Shaping a nanobody against a PRD domain-containing protein

An arginine projects from a helix of the target, a PRD domain-containing protein from Actinomycetota, and meets the starting nanobody in three ways: through a salt bridge, a hydrogen bond and packing against leucines.

Target sequence: MTGDLTADAAAHAQITEEFADRLEMLEESGQVSKLARRLTELALADLAVSLDLRFTEENSAQFVTHLAIALTRINRGDPPIELSAVAEEEIAERTRERDAVARVMRDCAPVLERTVPDPEISYMTVHLCSIVDLQSEQGG

Starting nanobody: QVQLQESGGGLVQAGGSLRLSCAASGSISSSDLITWYRQAPGKQREWVATMVGSGSTIYASSVEGRFTLSRDNAKNTVYLQMNSLKPEDTAVYYCNLLDGDDEYWGQGTQVTVSS

Predicted starting complex, target first:
């Protein structure tokens, strides 16, 4: 990993504050590990800058939850999510989003001490595409 | 149980340099997440830089190009080299280590940059 995660302090602070209640609840319930929570915040800060997105509870609560749980699943060595062939076809040409997801998740792998399964990358790409499409429709 | 000890803070004139050290009482693993934060009086703690695993580093844009993280595994120590210091870098700097779910904090070291 070559320092590919990039964030500014303002984006990191905004994301940490915006999702604090959600991520704390998931951590306290055991659904999300503390490590995965910290990595989720860094990954979101990177994606916000690299894709010019703004993550809020209103537009991204499900994405944040799924990312934190996916990183926790990887951290614990649990079996990956299986994605349907229909869903794979729907995102087949979304290479910008797939590459961004792959980069942020694989940059976490050394600290998670596990490789990131390709189905997890595809799963999170579906969710990221929904956010990108929503923000494109609203005009940014 | 890991204990972290920061050192290397002090008073320096703008444009100067300091090297902060964070010494761990036990081994620092290549899978540990190591973060520096800073907190100026009356302000919220601000993220400065993170070393992710065995060599990836991420910097806040306000310090990128001026600050460099490194480590010496033989000494179980992480360094923050701070160059081209500005008065707005004045803060208490804290080292944080996350080993899985076990989080450790140092007590902080004061950096004061005079104009």
């Amino acid at each position: 990993m070559t320092g590919d995660l990039t964030a500014d302090a303002a984006a990191h602070a905004q994301i940490t504050e915006e999702f604090a209640d959600r991520l704390e609840m998931l951590e306290e319930s055991g659904q999300v590990s503390k490590l995965a929570r910290r990595l989720t915040e860094l990954a979101l800060a990177d994606l916000a800058v690299s894709l010019d997105l703004r993550f809020t509870e209103e537009n991204s609560a499900q994405f944040v939850t799924h990312l934190a749980i996916a990183l926790t699943r990887i951290n614990r060595g649990d079996p990956p999510i299986e994605l349907s062939a229909v869903a794979e076809e729907e995102i087949a040409e979304r290479t910008r989003e797939r590459d961004a997801v792959a980069r942020v998740m694989r940059d976490c792998a050394p600290v998670l001490e596990r490789t990131v399964p390709d189905p997890e990358i595809s799963y999170m790409t579906v969710h990221l595409c929904s956010i990108v499409d929503l923000q494109s429709e609203q005009g940014g | 149980q890991v204990q972290l000890q920061e050192s290397g803070g002090g008073l320096v004139q703008a444009g100067g340099s300091l090297r902060l050290s964070c010494a761990a009482s036990g081994s620092i693993s290549s899978s540990d997440l190591i973060t520096w934060y800073r907190q100026a009086p009356g302000k919220q703690r601000e993220w400065v830089a993170t070393m992710v695993g065995s060599g990836s580093t991420i910097y806040a844009s306000s310090v990128e190009g001026r600050f460099t993280l490194s480590r010496d595994n033989a000494k179980n120590t992480v360094y923050l080299q701070m160059n081209s210091l500005k008065p707005e870098d004045t803060a208490v700097y804290y080292c944080n280590l996350l080993d899985g779910d076990d989080e450790y904090w140092g007590q902080g070291t004061q950096v004061t940059v005079s104009s």

That arginine is Arg38, counting sequentially along each chain, with no antibody numbering scheme. The site also includes the target's Leu35, Leu42, Val111 and N-terminal strand. All structures and outcomes here are computed predictions, untested by experiment. Substitutions are always in the binder, and each mutant is compared with the parent, the best design so far.

Problem: What does isoleucine 34 to methionine do in CDR1?

Solution: The mutant is more likely to bind, by the model, and becomes the parent. Neither residue touches the target steadily. Binder Trp47 gains contact with target Ala9, but the contacts offer no direct explanation.

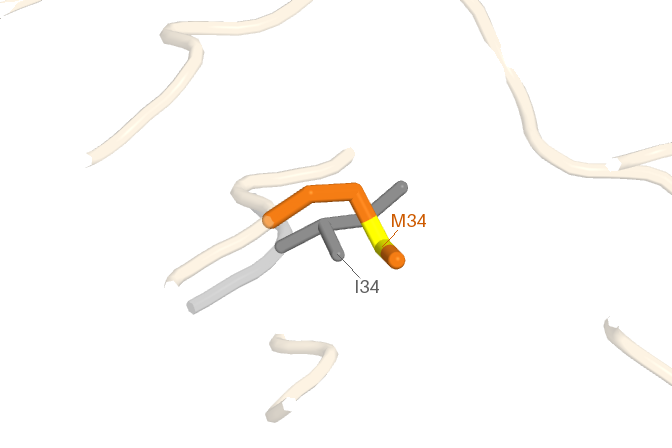
Isoleucine 34 to methionine, with the old side chain gray and the new orange; target residues, blue in close-ups, are too distant to appear. Each close-up shows one of several predicted models, with close polar atoms joined by dashes; the text follows the consensus of the predictions, so the two can differ.

Problem: How does valine 52 to arginine fare in CDR2?

Solution: The model finds binding far less likely. Valine rests against target Val111. Arginine keeps that contact, hydrogen-bonds to the Val111 backbone and reaches target Glu113, so added contacts alone do not make a better design.

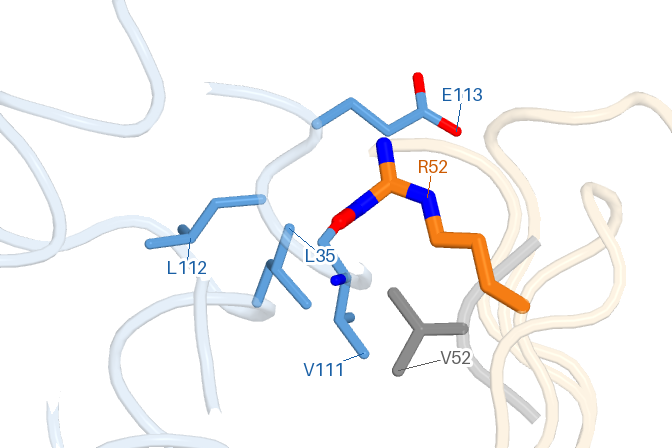
Valine 52 to arginine near target Val111 and Glu113, with the old binder laid onto the new pose.

Problem: What if valine 52 to arginine comes with glycine 55 to threonine?

Solution: This mutant is far less likely to bind, by the model. The parent's Val52 meets target Val111 and its Gly55 grazes target Thr2, but the mutant cannot be placed reliably, leaving no contacts to compare.

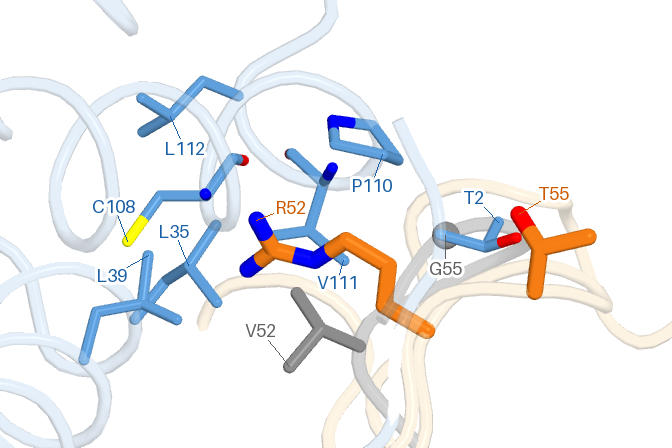
Valine 52 to arginine and glycine 55 to threonine, laid onto the parent's pose near target Thr2 and Val111.

Problem: And valine 52 to phenylalanine?

Solution: Predicted binding becomes less likely. The ring keeps target Val111 and adds target Leu39 and Leu42. These hydrophobic neighbors suit it chemically, so its size or shape may be the difficulty.

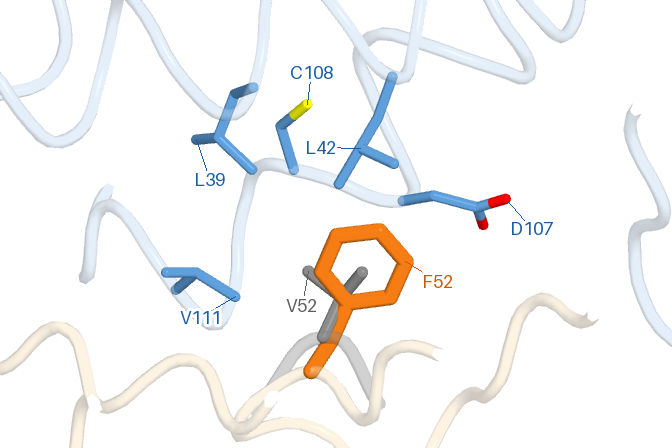
Valine 52 to phenylalanine among target Leu39, Leu42 and Val111.

Problem: What follows from tyrosine 59 to phenylalanine in CDR2 with aspartate 101 to tryptophan in CDR3?

Solution: Binding is far less likely, by the model, and no dependable pose emerges. In the parent, Tyr59 pairs its backbone with target Leu5 and Ala7, while Asp101 hydrogen-bonds to the backbone of target Lys34. Losing that aspartate may matter, but the pair does not isolate it.

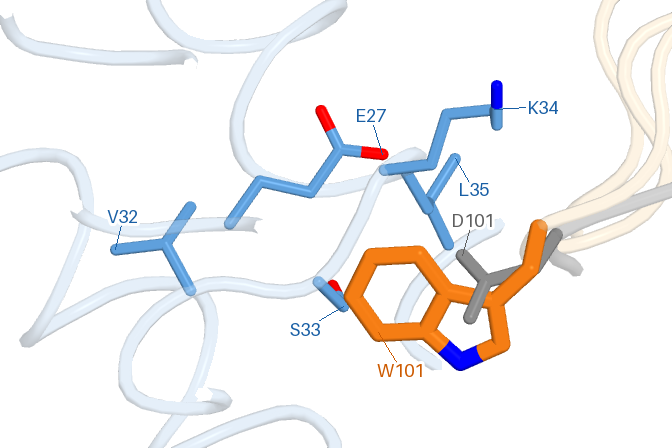
Aspartate 101 to tryptophan, laid onto the parent's pose near target Glu27 and Lys34.

Problem: What does glycine 55 to threonine do alone?

Solution: It makes the design more likely to bind, by the model, and is kept. Glycine only brushes target Thr2, while threonine also brushes target Pro110. With contacts so light, the benefit may come from restricting a flexible loop.

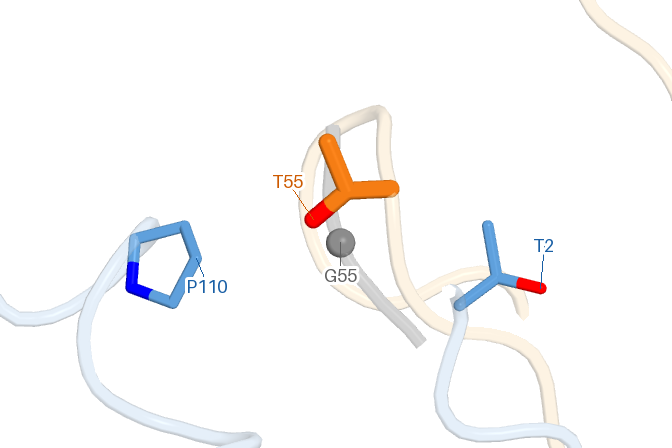
Glycine 55 to threonine beside target Thr2 and Pro110.

Problem: How about valine 52 to arginine with serine 54 to glycine?

Solution: The model rates this pair far less likely to bind and cannot settle on a pose. The parent's Val52 touches target Val111 and its Ser54 has no steady partner. The cause remains unresolved.

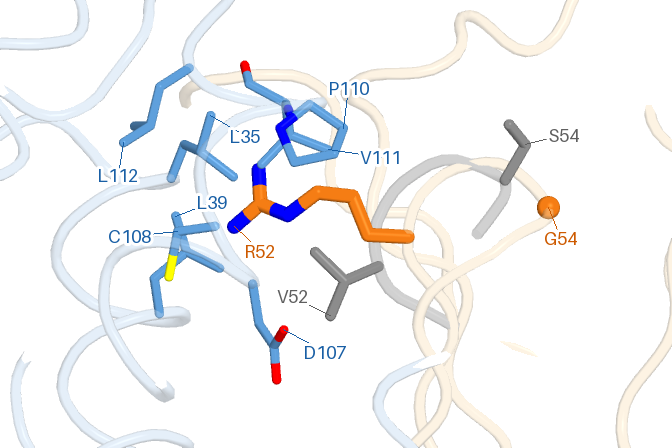
Valine 52 to arginine and serine 54 to glycine, laid onto the parent's pose near target Pro110 and Val111.

Problem: What happens with isoleucine 58 to leucine in CDR2?

Solution: The mutant is far less likely to bind, by the model. Isoleucine lies against target Leu5, Thr6, Ala7 and Leu42. Leucine keeps Leu42 but trades the others for Asp8 and His12, and binder Tyr59 loses its backbone bond to target Leu5. Moving the side chain's branch seems to disturb the strand pairing.

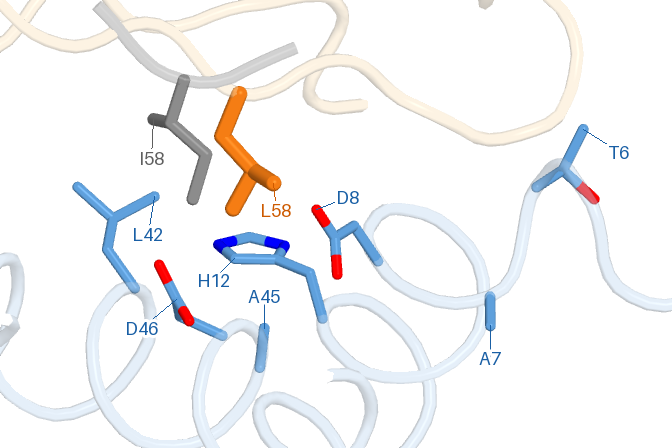
Isoleucine 58 to leucine near target Asp8, His12 and Leu42.

Problem: What comes of threonine 50 to tryptophan with threonine 55 to serine, both in CDR2?

Solution: Modelled binding is far less likely, with no trustworthy pose. The parent's Thr50 sits against target Leu42, where tryptophan may not fit, although a cost from changing the lightly touching Thr55 cannot be excluded.

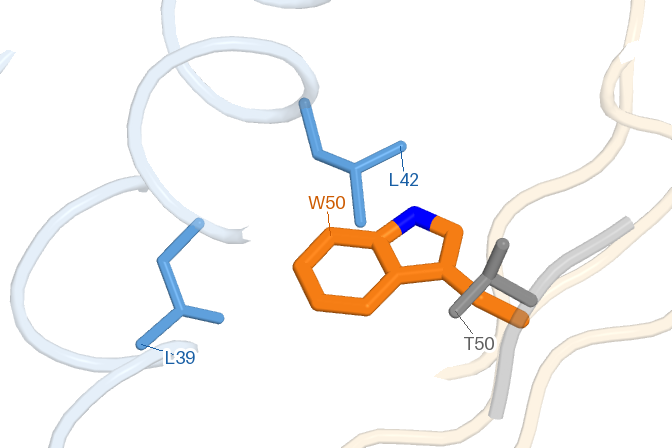
Threonine 50 to tryptophan beside target Leu39 and Leu42.

Problem: Where does threonine 57 to tyrosine, in CDR2, lead?

Solution: It leaves the design less likely to bind, by the model. Backbone pairing with target Leu5 survives, but threonine's hydrogen bond to target Asp4 goes, as does binder Thr35's bond to target Arg38. Either loss could contribute.

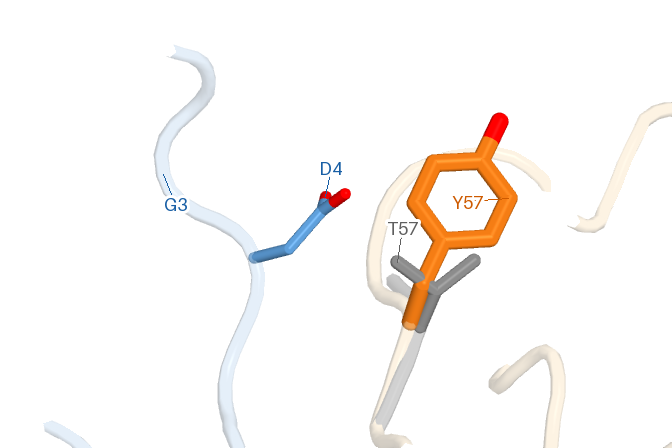
Threonine 57 to tyrosine beside target Gly3 and Asp4.

Problem: What does leucine 33 to valine do in CDR1?

Solution: By the model, binding becomes far less likely. Leucine lies against target Leu35 and Arg38, whereas the shorter valine touches target Val111 instead. Binder Thr35 also loses its bond to Arg38, suggesting a poorer fit against that helix.

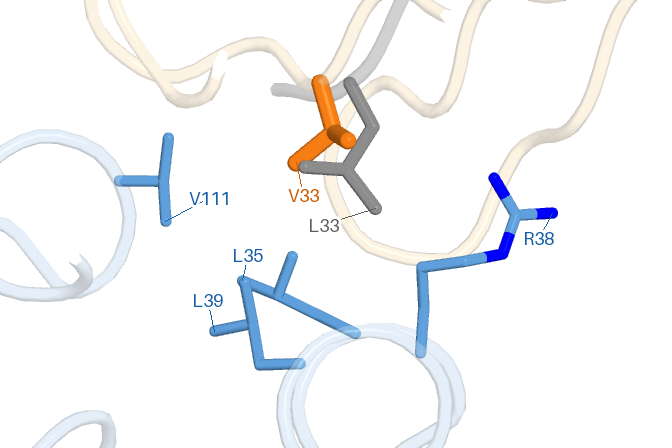
Leucine 33 to valine near target Leu35, Arg38 and Val111.

Problem: What about leucine 33 to valine with valine 52 to arginine?

Solution: The pair is more likely to bind, by the model, and both substitutions enter the parent. The pose shifts, and Val33 meets target Leu35. Arg52 forms a salt bridge with target Glu113 and hydrogen-bonds to target Asn75 and the Val111 backbone, while binder Thr55 pairs with the backbone of target Met1. Each substitution fares badly without the other, so perhaps the smaller residue 33 permits a pose that suits arginine.

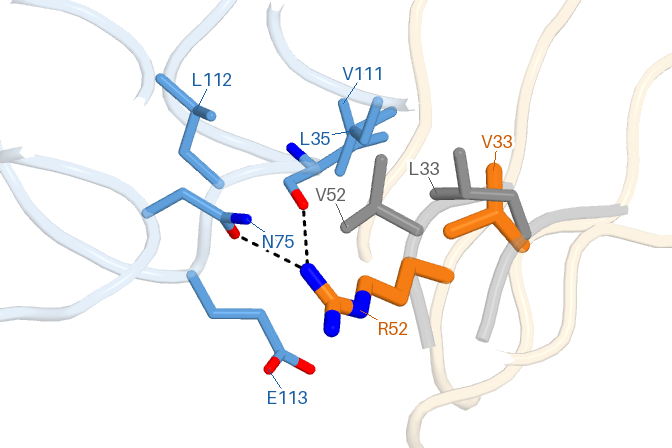
Leucine 33 to valine and valine 52 to arginine near target Leu35, Asn75 and Glu113, with the old binder laid onto the new pose.

Problem: How do arginine 52 to isoleucine and isoleucine 58 to serine fare together?

Solution: They make predicted binding far less likely. In another shifted pose, Ile52 touches target Leu39, Leu42 and Val111 but cannot supply arginine's polar bonds. Ser58 hydrogen-bonds to the backbone of target Leu5, giving up packing that includes target Cys108 and Val111. Either substitution could be responsible.

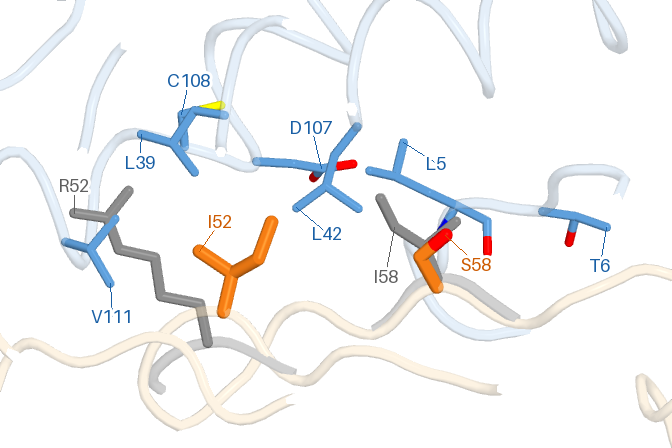
Arginine 52 to isoleucine and isoleucine 58 to serine near target Leu5, Leu42 and Val111, with the old binder laid onto the new pose.

Problem: What is the effect of threonine 55 to isoleucine?

Solution: The mutant is about as likely to bind, by the model, so threonine stays. Both residues bond to target Met1 through the backbone, which may explain the tolerance.

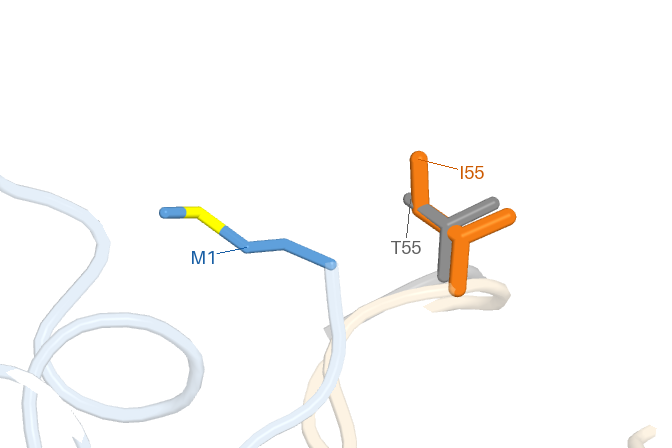
Threonine 55 to isoleucine beside target Met1.

Problem: What if threonine 57 to alanine accompanies tyrosine 59 to phenylalanine?

Solution: The model judges binding more likely, and both are carried forward. Both positions lose a hydroxyl and their contact with target Thr2, yet keep their backbone bonds: Ala57 to target Met1 and Gly3, Phe59 to target Gly3 and Leu5. The pairing apparently needs neither hydroxyl, though the gain cannot be assigned to one substitution.

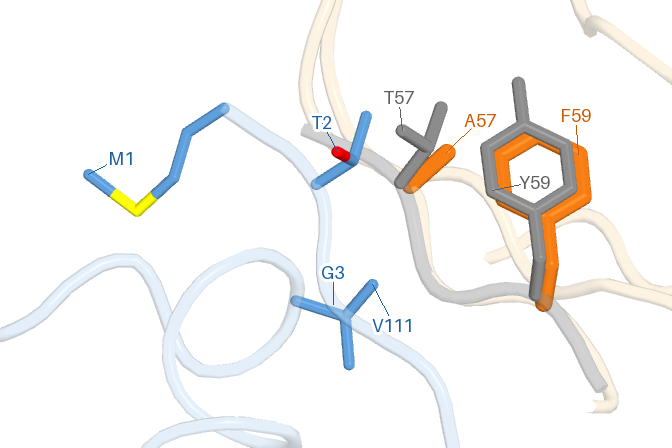
Threonine 57 to alanine and tyrosine 59 to phenylalanine along target Met1, Thr2 and Gly3.

Problem: And valine 33 to phenylalanine?

Solution: This mutant is far less likely to bind, by the model. Valine touches only target Leu35. The ring adds target Arg38 and Leu42, but in a different pose, so its bulk may displace the arrangement that suits binder Arg52.

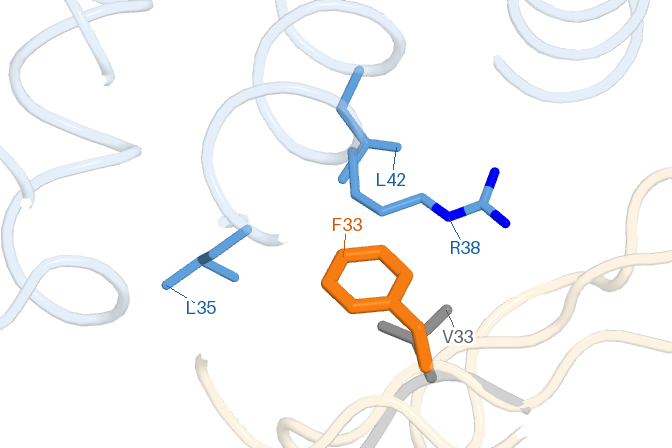
Valine 33 to phenylalanine near target Leu35, Arg38 and Leu42, with the old binder laid onto the new pose.

Problem: How does isoleucine 58 to valine fare?

Solution: Binding is predicted to be far less likely. Isoleucine spans target Gly3, Pro110 and Val111, while valine reaches only target Leu5. Binder Thr55 and Ala57 lose their backbone bonds to target Met1, again suggesting that isoleucine's shape supports the pairing.

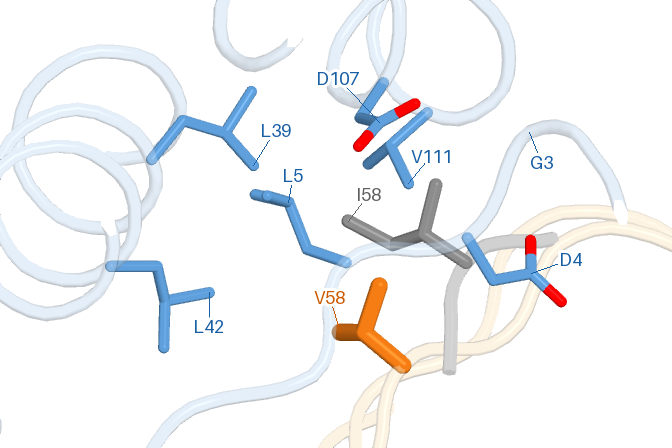
Isoleucine 58 to valine near target Gly3, Leu5 and Val111.

Problem: What does leucine 98 to tyrosine do in CDR3?

Solution: It makes the design far less likely to bind, by the model, which finds no reliable placement. Leucine nestles against target Lys34, Leu35 and Arg38, where a longer, rigid ring may not fit.

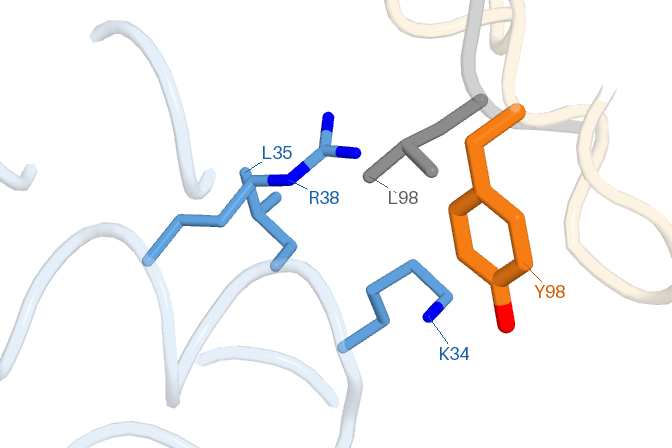
Leucine 98 to tyrosine beside target Lys34, Leu35 and Arg38.

The best design combines leucine 33 to valine, isoleucine 34 to methionine, valine 52 to arginine, glycine 55 to threonine, threonine 57 to alanine and tyrosine 59 to phenylalanine. By the model, it is far more likely to bind than the start, and its interface is confidently predicted.

Final nanobody: QVQLQESGGGLVQAGGSLRLSCAASGSISSSDVMTWYRQAPGKQREWVATMRGSTSAIFASSVEGRFTLSRDNAKNTVYLQMNSLKPEDTAVYYCNLLDGDDEYWGQGTQVTVSS

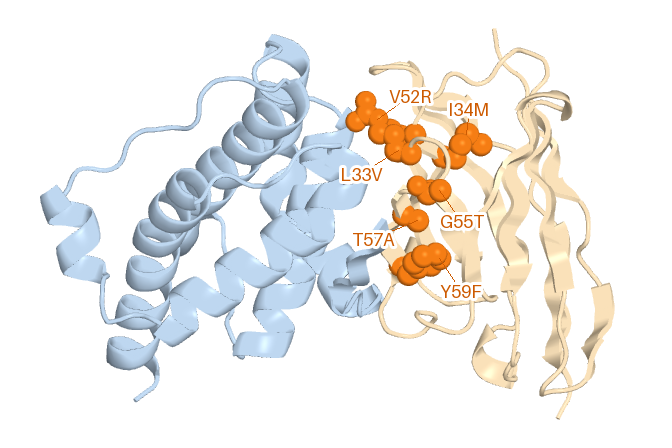
The final complex, with the target pale blue, the binder pale orange and side chains that differ from the start as orange spheres.

What, then, does this target want? The predictions favor a CDR2 backbone that pairs with the target's N-terminal strand through binder positions 55, 57 and 59, with isoleucine at 58 packed against target Pro110 and Val111. Threonine or isoleucine serves at 55, and alanine at 57 works alongside phenylalanine at 59. They favor binder Arg52 reaching target Glu113, but only in company with the small Val33. Around target Arg38, the best design retains the binder's Leu98 for packing, Asn96 for a hydrogen bond and Glu103 for a salt bridge.

The predictions disfavor the aromatic rings tried at binder positions 33, 52 and 98, and even close relatives of isoleucine at 58. Tryptophan at 50 or 101 is also suspect, though each appears only alongside another substitution.